# Tuning a minibinder against a ferritin/DPS domain-containing protein

The starting design is a 63-residue minibinder that rests its second and third helices on a mostly helical face of its target, a ferritin/DPS domain-containing protein.

Target sequence: MKYGKTKEVLNQLVADLSQLAMVVHQTHWYMRGTNFLKLHPLMDEWMDDLNDQLDEISERLITLDGSPYSTLTEMAEQTGISDEKGSFAKTTPERLAILAKDYRYLAGVYQHGIEVSDVEKDFSTQDIFIGFKTATEKRLWMIQAELNSAPEID

Starting binder: QTVTVDEFIEIVRRELGDDPFILSLARRRFVARYGESAPAEQAARELEILRESLVRAGVLPPR

A model of the two together, with the target as the first chain:
């Protein structure tokens, strides 16, 4: 199929963005402690950003004649992101470490998409992946800075 | 009863082929979800879910 590998990455991102959005929701709901007043509303912004990426990714997949995952079962089955139950027991640094891990995974999926779309010569989709990878790495820098750590992008 | 990520990749290579795209995808998903190893039943389920995603995308033919 034309653009088959690129379409696989797009649909992987549909699942991963959906699951990561839920992880950010969970962080938003269960977070307690120092910096809550600043971090709690920031989670709303991060959820909105992920939803915007999901919209563009899924619509690009449809443009390529693909079929986005669209049920919770499909998202859970296909995502590479863990779906742990919420807990009030986690500290803010522990929650931020989980977010860093998941955003780092997401950046890796975007990087893979860049490489695959290059081989398949789908440069329009590649442009989307590049832009969202840049945004994801900026998010990683911000999370790591909150943890008093270097971004560790590579 | 457990399957390491390296053992899982060899299963994927045998069952789905040796395309670097497939092997890289399989490794990334497995490590992100399970880390270094998973129960054999979960690894078997992961293989089938991976196959379904590749068929849906047109990378692999239907069975």
């Amino acid at each position: 199929m034309k653009y088959g590998k690129t379409k696989e990455v797009l649909n992987q991102l549909v699942a991963d963005l959906s699951q990561l959005a839920m992880v950010v929701h969970q962080t938003h709901w269960y977070m307690r402690g120092t910096n809550f007043l600043k971090l709690h509303p920031l989670m709303d912004e991060w959820m909105d950003d992920l939803n915007d990426q999901l919209d563009e990714i899924s619509e690009r997949l449809i443009t390529l004649d693909g079929s986005p995952y669209s049920t919770l079962t499909e998202m859970a089955e296909q995502t590479g992101i863990s779906d742990e139950k919420g807990s009030f027991a986690k500290t803010t640094p522990e929650r931020l470490a989980i977010l860093a891990k998941d955003y780092r995974y997401l950046a890796g999926v975007y990087q893979h998409g860049i490489e695959v779309s290059d081989v398949e010569k789908d440069f329009s989709t590649q442009d989307i992946f590049i832009g969202f990878k840049t945004a994801t790495e900026k998010r990683l820098w911000m999370i790591q800075a909150e943890l008093n750590s270097a971004p560790e992008i590579d | 009863q457990t399957v390491t990520v390296d053992e899982f990749i060899e299963i994927v290579r045998r069952e789905l082929g040796d395309d670097p795209f497939i092997l890289s995808l399989a490794r990334r998903r497995f490590v992100a979800r399970y880390g270094e190893s998973a129960p054999a039943e979960q690894a078997a389920r992961e293989l089938e879910i991976l196959r379904e995603s590749l068929v849906r995308a047109g990378v692999l033919p239907p069975r």

Binder helix 2 presents F21, L25, R28, R29, A32 and R33 to the target, while helix 3 contributes residues including I49, S53, R56 and A57. All structures and binding outcomes here come from computation rather than laboratory measurement. Each mutant is made from the parent sequence, meaning the best binder so far, and compared with it.

## 1. D19E and S24R

What happens when loop mutation D19E is paired with S24R in helix 2?

Result: The mutant performs about level with the parent sequence in silico and is not kept. E19 preserves the salt bridge to target K5. Where S24 only grazes target H112, R24 lies against it and pairs with target E115, but binder R28 loses its own H112 contact. An added salt bridge need not bring a net gain.

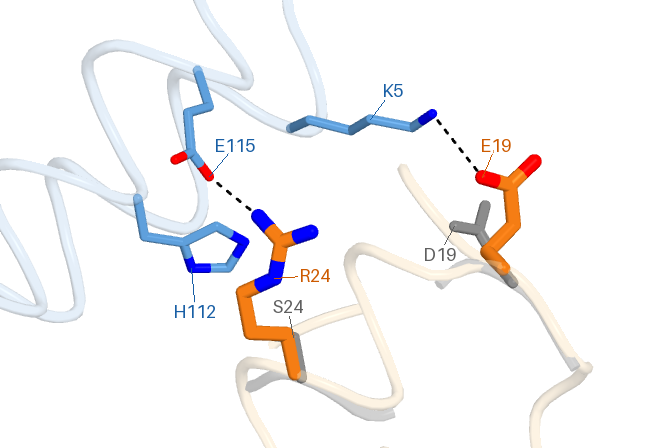
D19E and S24R, with old side chains gray, new ones orange, and target K5, H112 and E115 blue. These views use one predicted model apiece and draw its polar contacts as dashes; the text counts only contacts that most of the models share.

## 2. R56A

How does trimming a helix 3 arginine with R56A play out?

Result: The mutation is computed to be unfavorable. R56 hydrogen-bonds to the backbone of target S67 and P68, leans on target Y69 and forms a salt bridge with target E74. Alanine lacks the reach and charge for this, which may explain why the mutant has no reliable placement.

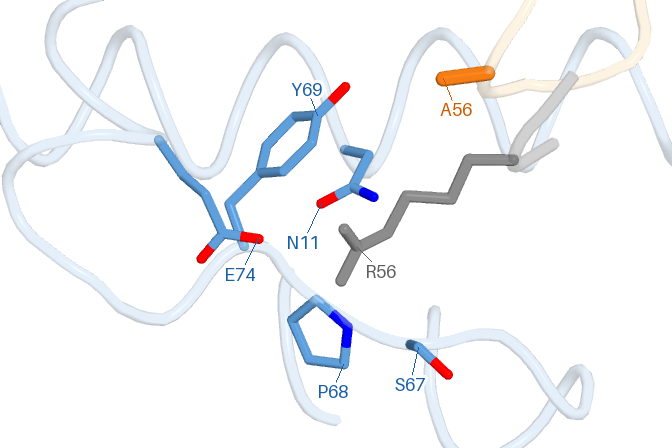
R56A beside target S67, P68, Y69 and E74.

## 3. F21R and I49H

What if F21R in helix 2 and I49H in helix 3 make hydrophobic positions polar?

Result: This pair underperforms in silico, with no dependable binding pose. F21 ordinarily nestles among target K5, E8, V9, H112 and V116, and I49 rests on target E77 and Q78. Disturbing either patch could be responsible.

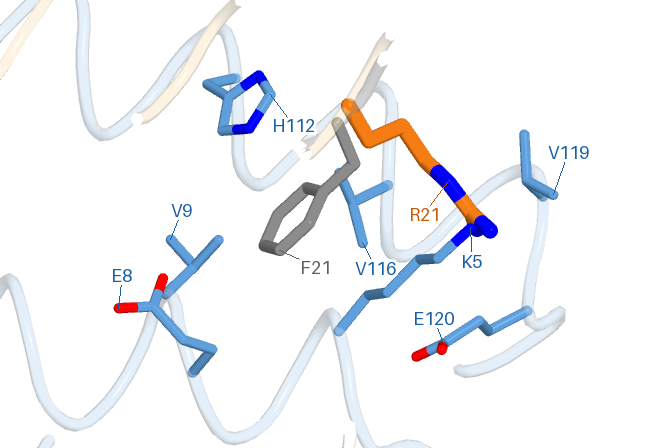
F21R overlaid on the parent pose, near target V9, H112 and V116.

## 4. R45W and G58N

How does R45W in helix 3 fare alongside loop mutation G58N?

Result: The combination is computed to be unfavorable. Tryptophan cannot reproduce the salt bridge from R45 to target E77, and asparagine replaces a glycine that just brushes target M1. The mutant's pose is uncertain, and the two effects cannot be separated.

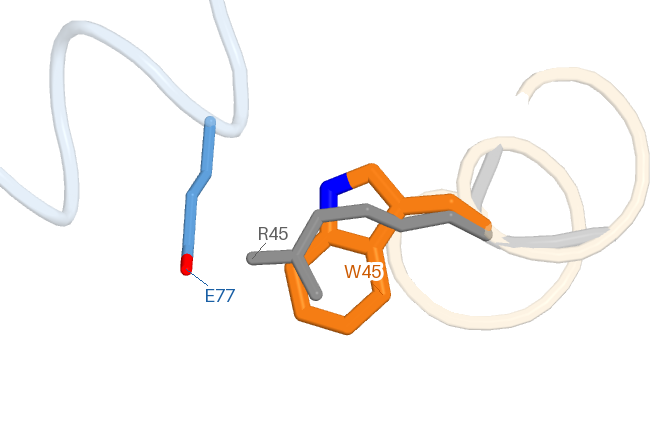
R45W overlaid on the parent pose, with target E77.

## 5. F21W

What does a larger aromatic ring, F21W, do in helix 2?

Result: In silico, the mutant underperforms and cannot be placed with confidence. Phenylalanine's niche around target V9, H112 and V116 may select for shape as well as hydrophobicity.

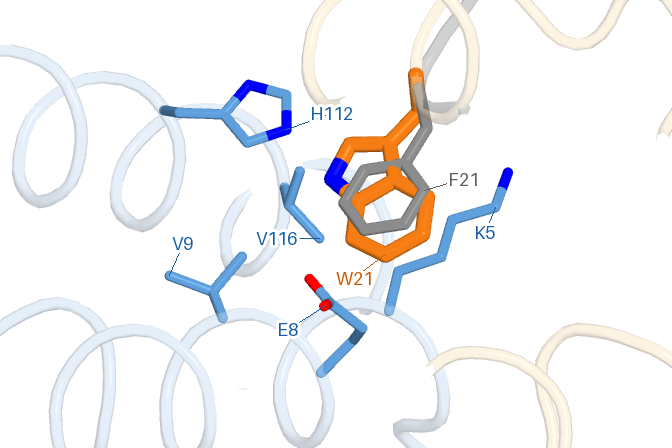
F21W on the parent pose, among target K5, E8, V9, H112 and V116.

## 6. R29Q

R29Q keeps a helix 2 position polar but removes its charge; what follows?

Result: The change is computed to be unfavorable, and the pose becomes doubtful. R29 hydrogen-bonds to target Q12 and Q78, including the latter's backbone. Glutamine also donates hydrogen bonds, but is probably too short to bridge these partners.

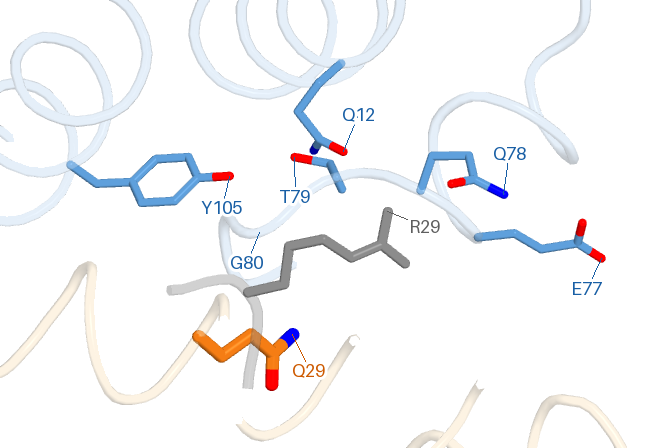
R29Q with target Q12, Q78 and their neighbors.

## 7. R29P

And what of proline at the same site, R29P?

Result: This mutant also underperforms in silico, without a trustworthy pose. Proline cannot supply arginine's hydrogen bonds to target Q12 and Q78, and it may distort helix 2.

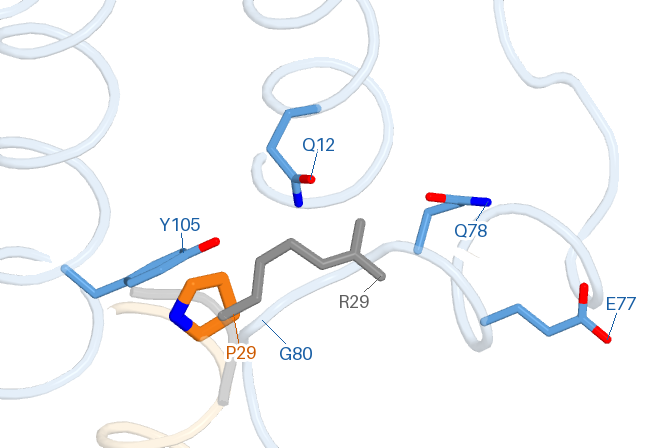
R29P superimposed on the parent pose, near target Q12 and Q78.

## 8. D19E and R56F

What comes of combining D19E in the loop with R56F in helix 3?

Result: Together they are computed to be unfavorable, leaving the complex ill-defined. D19E keeps its link to target K5 in mutant 1, so suspicion falls on R56F, whose ring cannot pair with target E74 or hydrogen-bond to the target backbone.

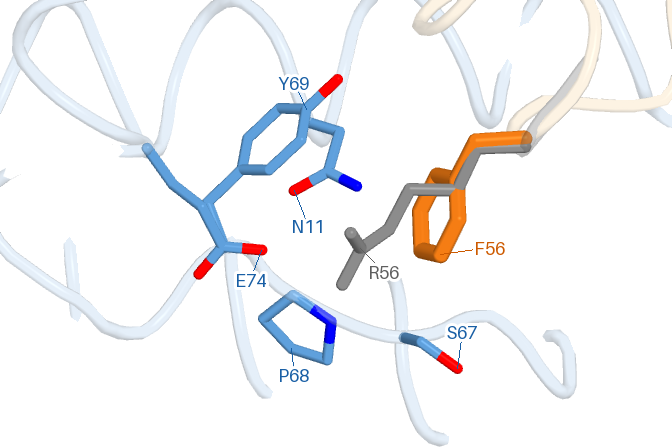
R56F on the parent pose, beside target S67, P68, Y69 and E74.

## 9. R56M

How does a long, flexible, neutral side chain, R56M, compare?

Result: It underperforms arginine in silico and yields no convincing placement. Methionine might still touch target Y69, but like alanine and phenylalanine it lacks the charged tip that appears to matter here.

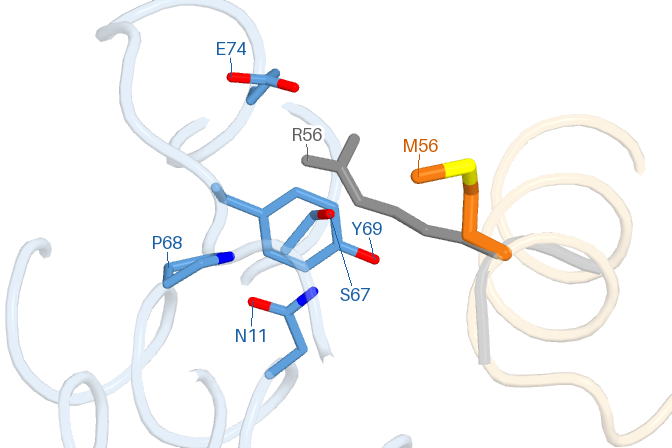
R56M overlaid on the parent pose, near target Y69 and E74.

## 10. F21Q

What is the effect of exchanging a ring for an amide with F21Q?

Result: The exchange is computed to be unfavorable, and the binder's position is unresolved. Polar glutamine is probably a poor substitute for a flat ring against target V9 and V116.

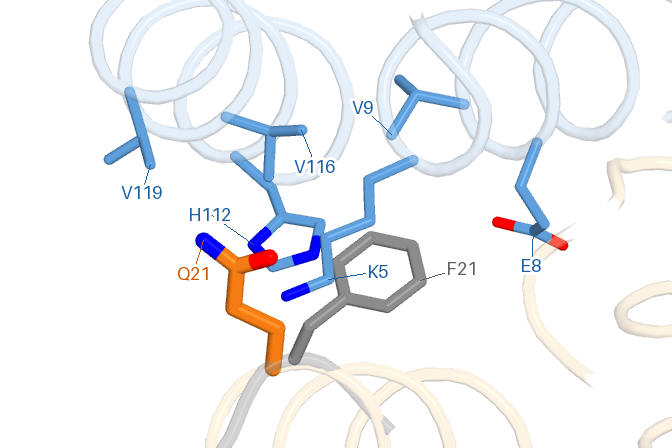
F21Q laid onto the parent pose, with target V9, H112 and V116.

## 11. F21M and G58A

Where do F21M in helix 2 and G58A in the loop leave the design?

Result: The mutant underperforms in silico, with no reliable pose. Methionine is hydrophobic but may fill phenylalanine's niche poorly, while alanine restricts the loop near target M1. Either could contribute.

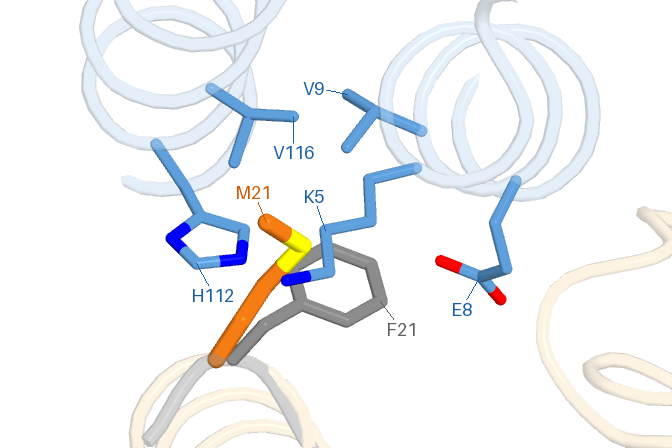
F21M on the parent pose, surrounded by target K5, E8, V9, H112 and V116.

## 12. G58F

What if G58F alone puts a ring in the loop after helix 3?

Result: The mutation is computed to be unfavorable, and the placement is uncertain. G58 hardly meets target M1, so its contacts explain little. The turn out of the helix may need glycine's backbone freedom.

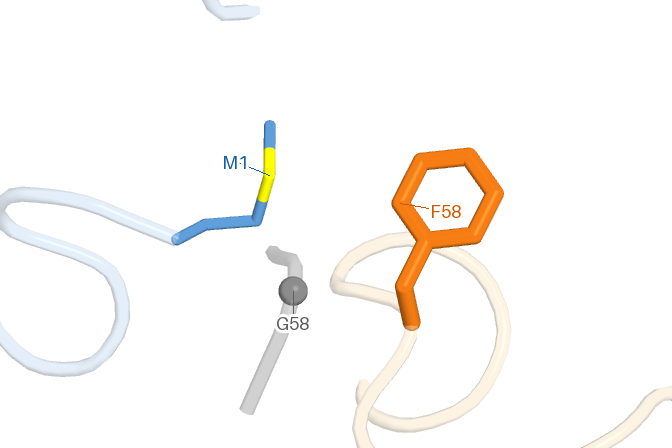
G58F superimposed on the parent pose, next to target M1.

## 13. A57H

One residue earlier, at the end of helix 3, what does A57H do?

Result: The mutant outperforms by a wide margin in silico and becomes the parent sequence. A57 touches only target E8, whereas H57 lies against target K7, E8 and N11 and hydrogen-bonds to E8 and N11. Binder L54 also gains contact with target E8, although binder I49 and R56 give up some contacts. Histidine's mix of ring surface and polar nitrogens likely suits this polar stretch of helix.

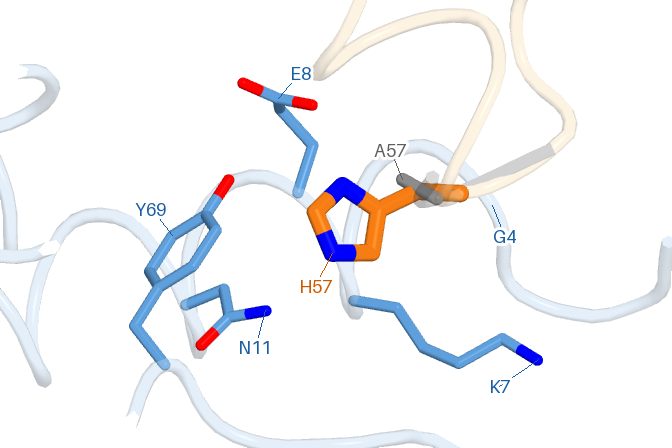
A57H with target K7, E8 and N11.

## 14. R29N and G58L

With H57 in place, how do R29N in helix 2 and loop mutation G58L fare?

Result: They are computed to be strongly unfavorable, and no clear pose emerges. Asparagine is probably too short to span target Q12 and Q78 as R29 does, and leucine replaces the glycine near target M1. Both positions are sensitive in single mutants, so neither takes sole blame.

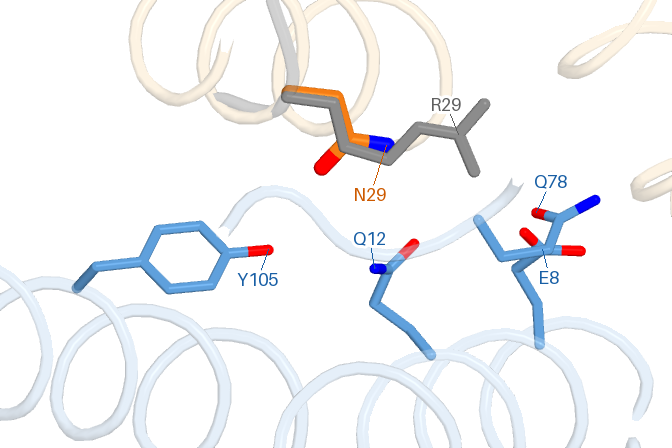
R29N on the parent pose, near target E8, Q12, Q78 and Y105.

## 15. L25M and R28L

What happens when helix 2 receives both L25M and R28L?

Result: This mutant outperforms in silico, and both mutations join the parent sequence. Position 25 shifts its contact from target E8 to target Q12 and H112. L28 keeps arginine's packing against target Y105, G108 and V109 but gives up H112, hydrogen bond included. Leucine may suit that largely nonpolar patch while methionine covers H112, though neither mutation is tested alone.

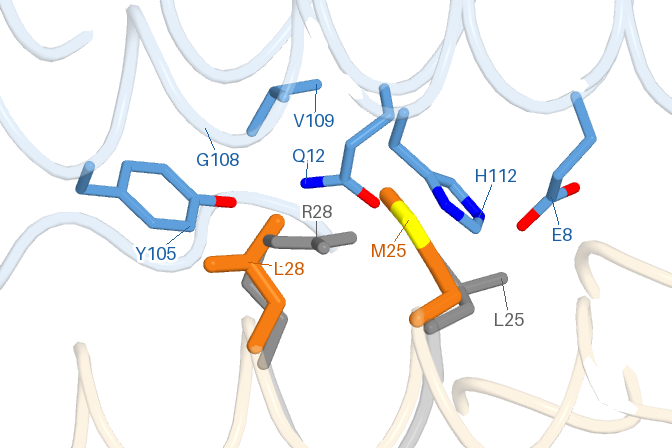
L25M and R28L with target Q12, Y105, G108, V109 and H112.

## 16. S24Y and R33N

How does the same helix respond to S24Y with R33N?

Result: The pair underperforms badly in silico and has no credible placement. Tyrosine may crowd target H112, which S24 now touches. Asparagine may fall short of the backbone of target A76, E77 and T79, where R33 hydrogen-bonds. Their separate costs are unknown.

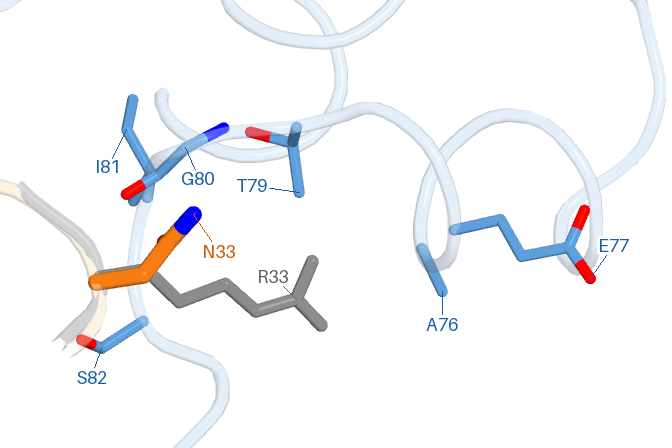
R33N overlaid on the parent pose, by target A76, E77, T79 and G80.

## 17. A32G

What does removing a methyl group from helix 2 with A32G do?

Result: The mutation is computed to be favorable and is carried forward. G32 retains the backbone hydrogen bond to target K101 but loses alanine's packing against target G80 and Y105. These contacts do not explain the gain, though glycine might allow a closer approach.

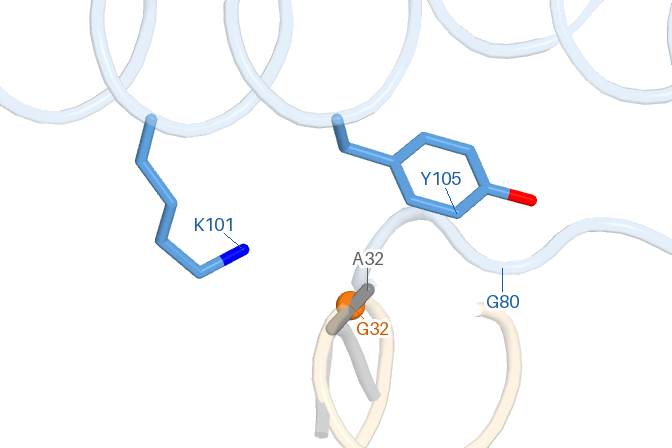
A32G with target G80, K101 and Y105.

## What this target wants

The best design carries L25M, R28L, A32G and A57H. It far outperforms the start in silico, and its interface is predicted with confidence.

Final binder: QTVTVDEFIEIVRRELGDDPFILSMARLRFVGRYGESAPAEQAARELEILRESLVRHGVLPPR

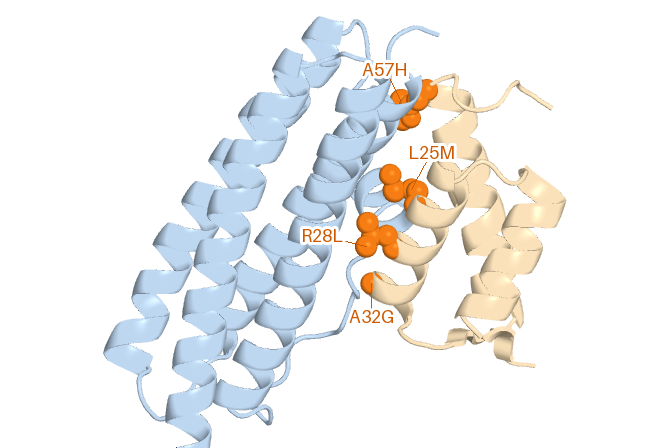
The whole final complex, with the target pale blue, the binder pale orange and side chains that differ from the start as orange spheres.

On binder helix 2, the predictions favor phenylalanine at 21 against target V9, H112 and V116, and arginine at 29 bridging target Q12 and Q78. They also favor hydrophobic M25 and L28 as a pair, and glycine at 32. Binder R33, which holds the target backbone, looks worth keeping, though it is changed only in a double mutant.

On helix 3, they favor arginine at 56 for target E74 and the S67 backbone, and histidine at 57 for hydrogen bonds to target E8 and N11, the largest single predicted gain.

The predictions argue against replacing binder F21 with a larger or polar residue, swapping binder R29 or R56 for shorter, neutral side chains, and adding bulk at binder G58.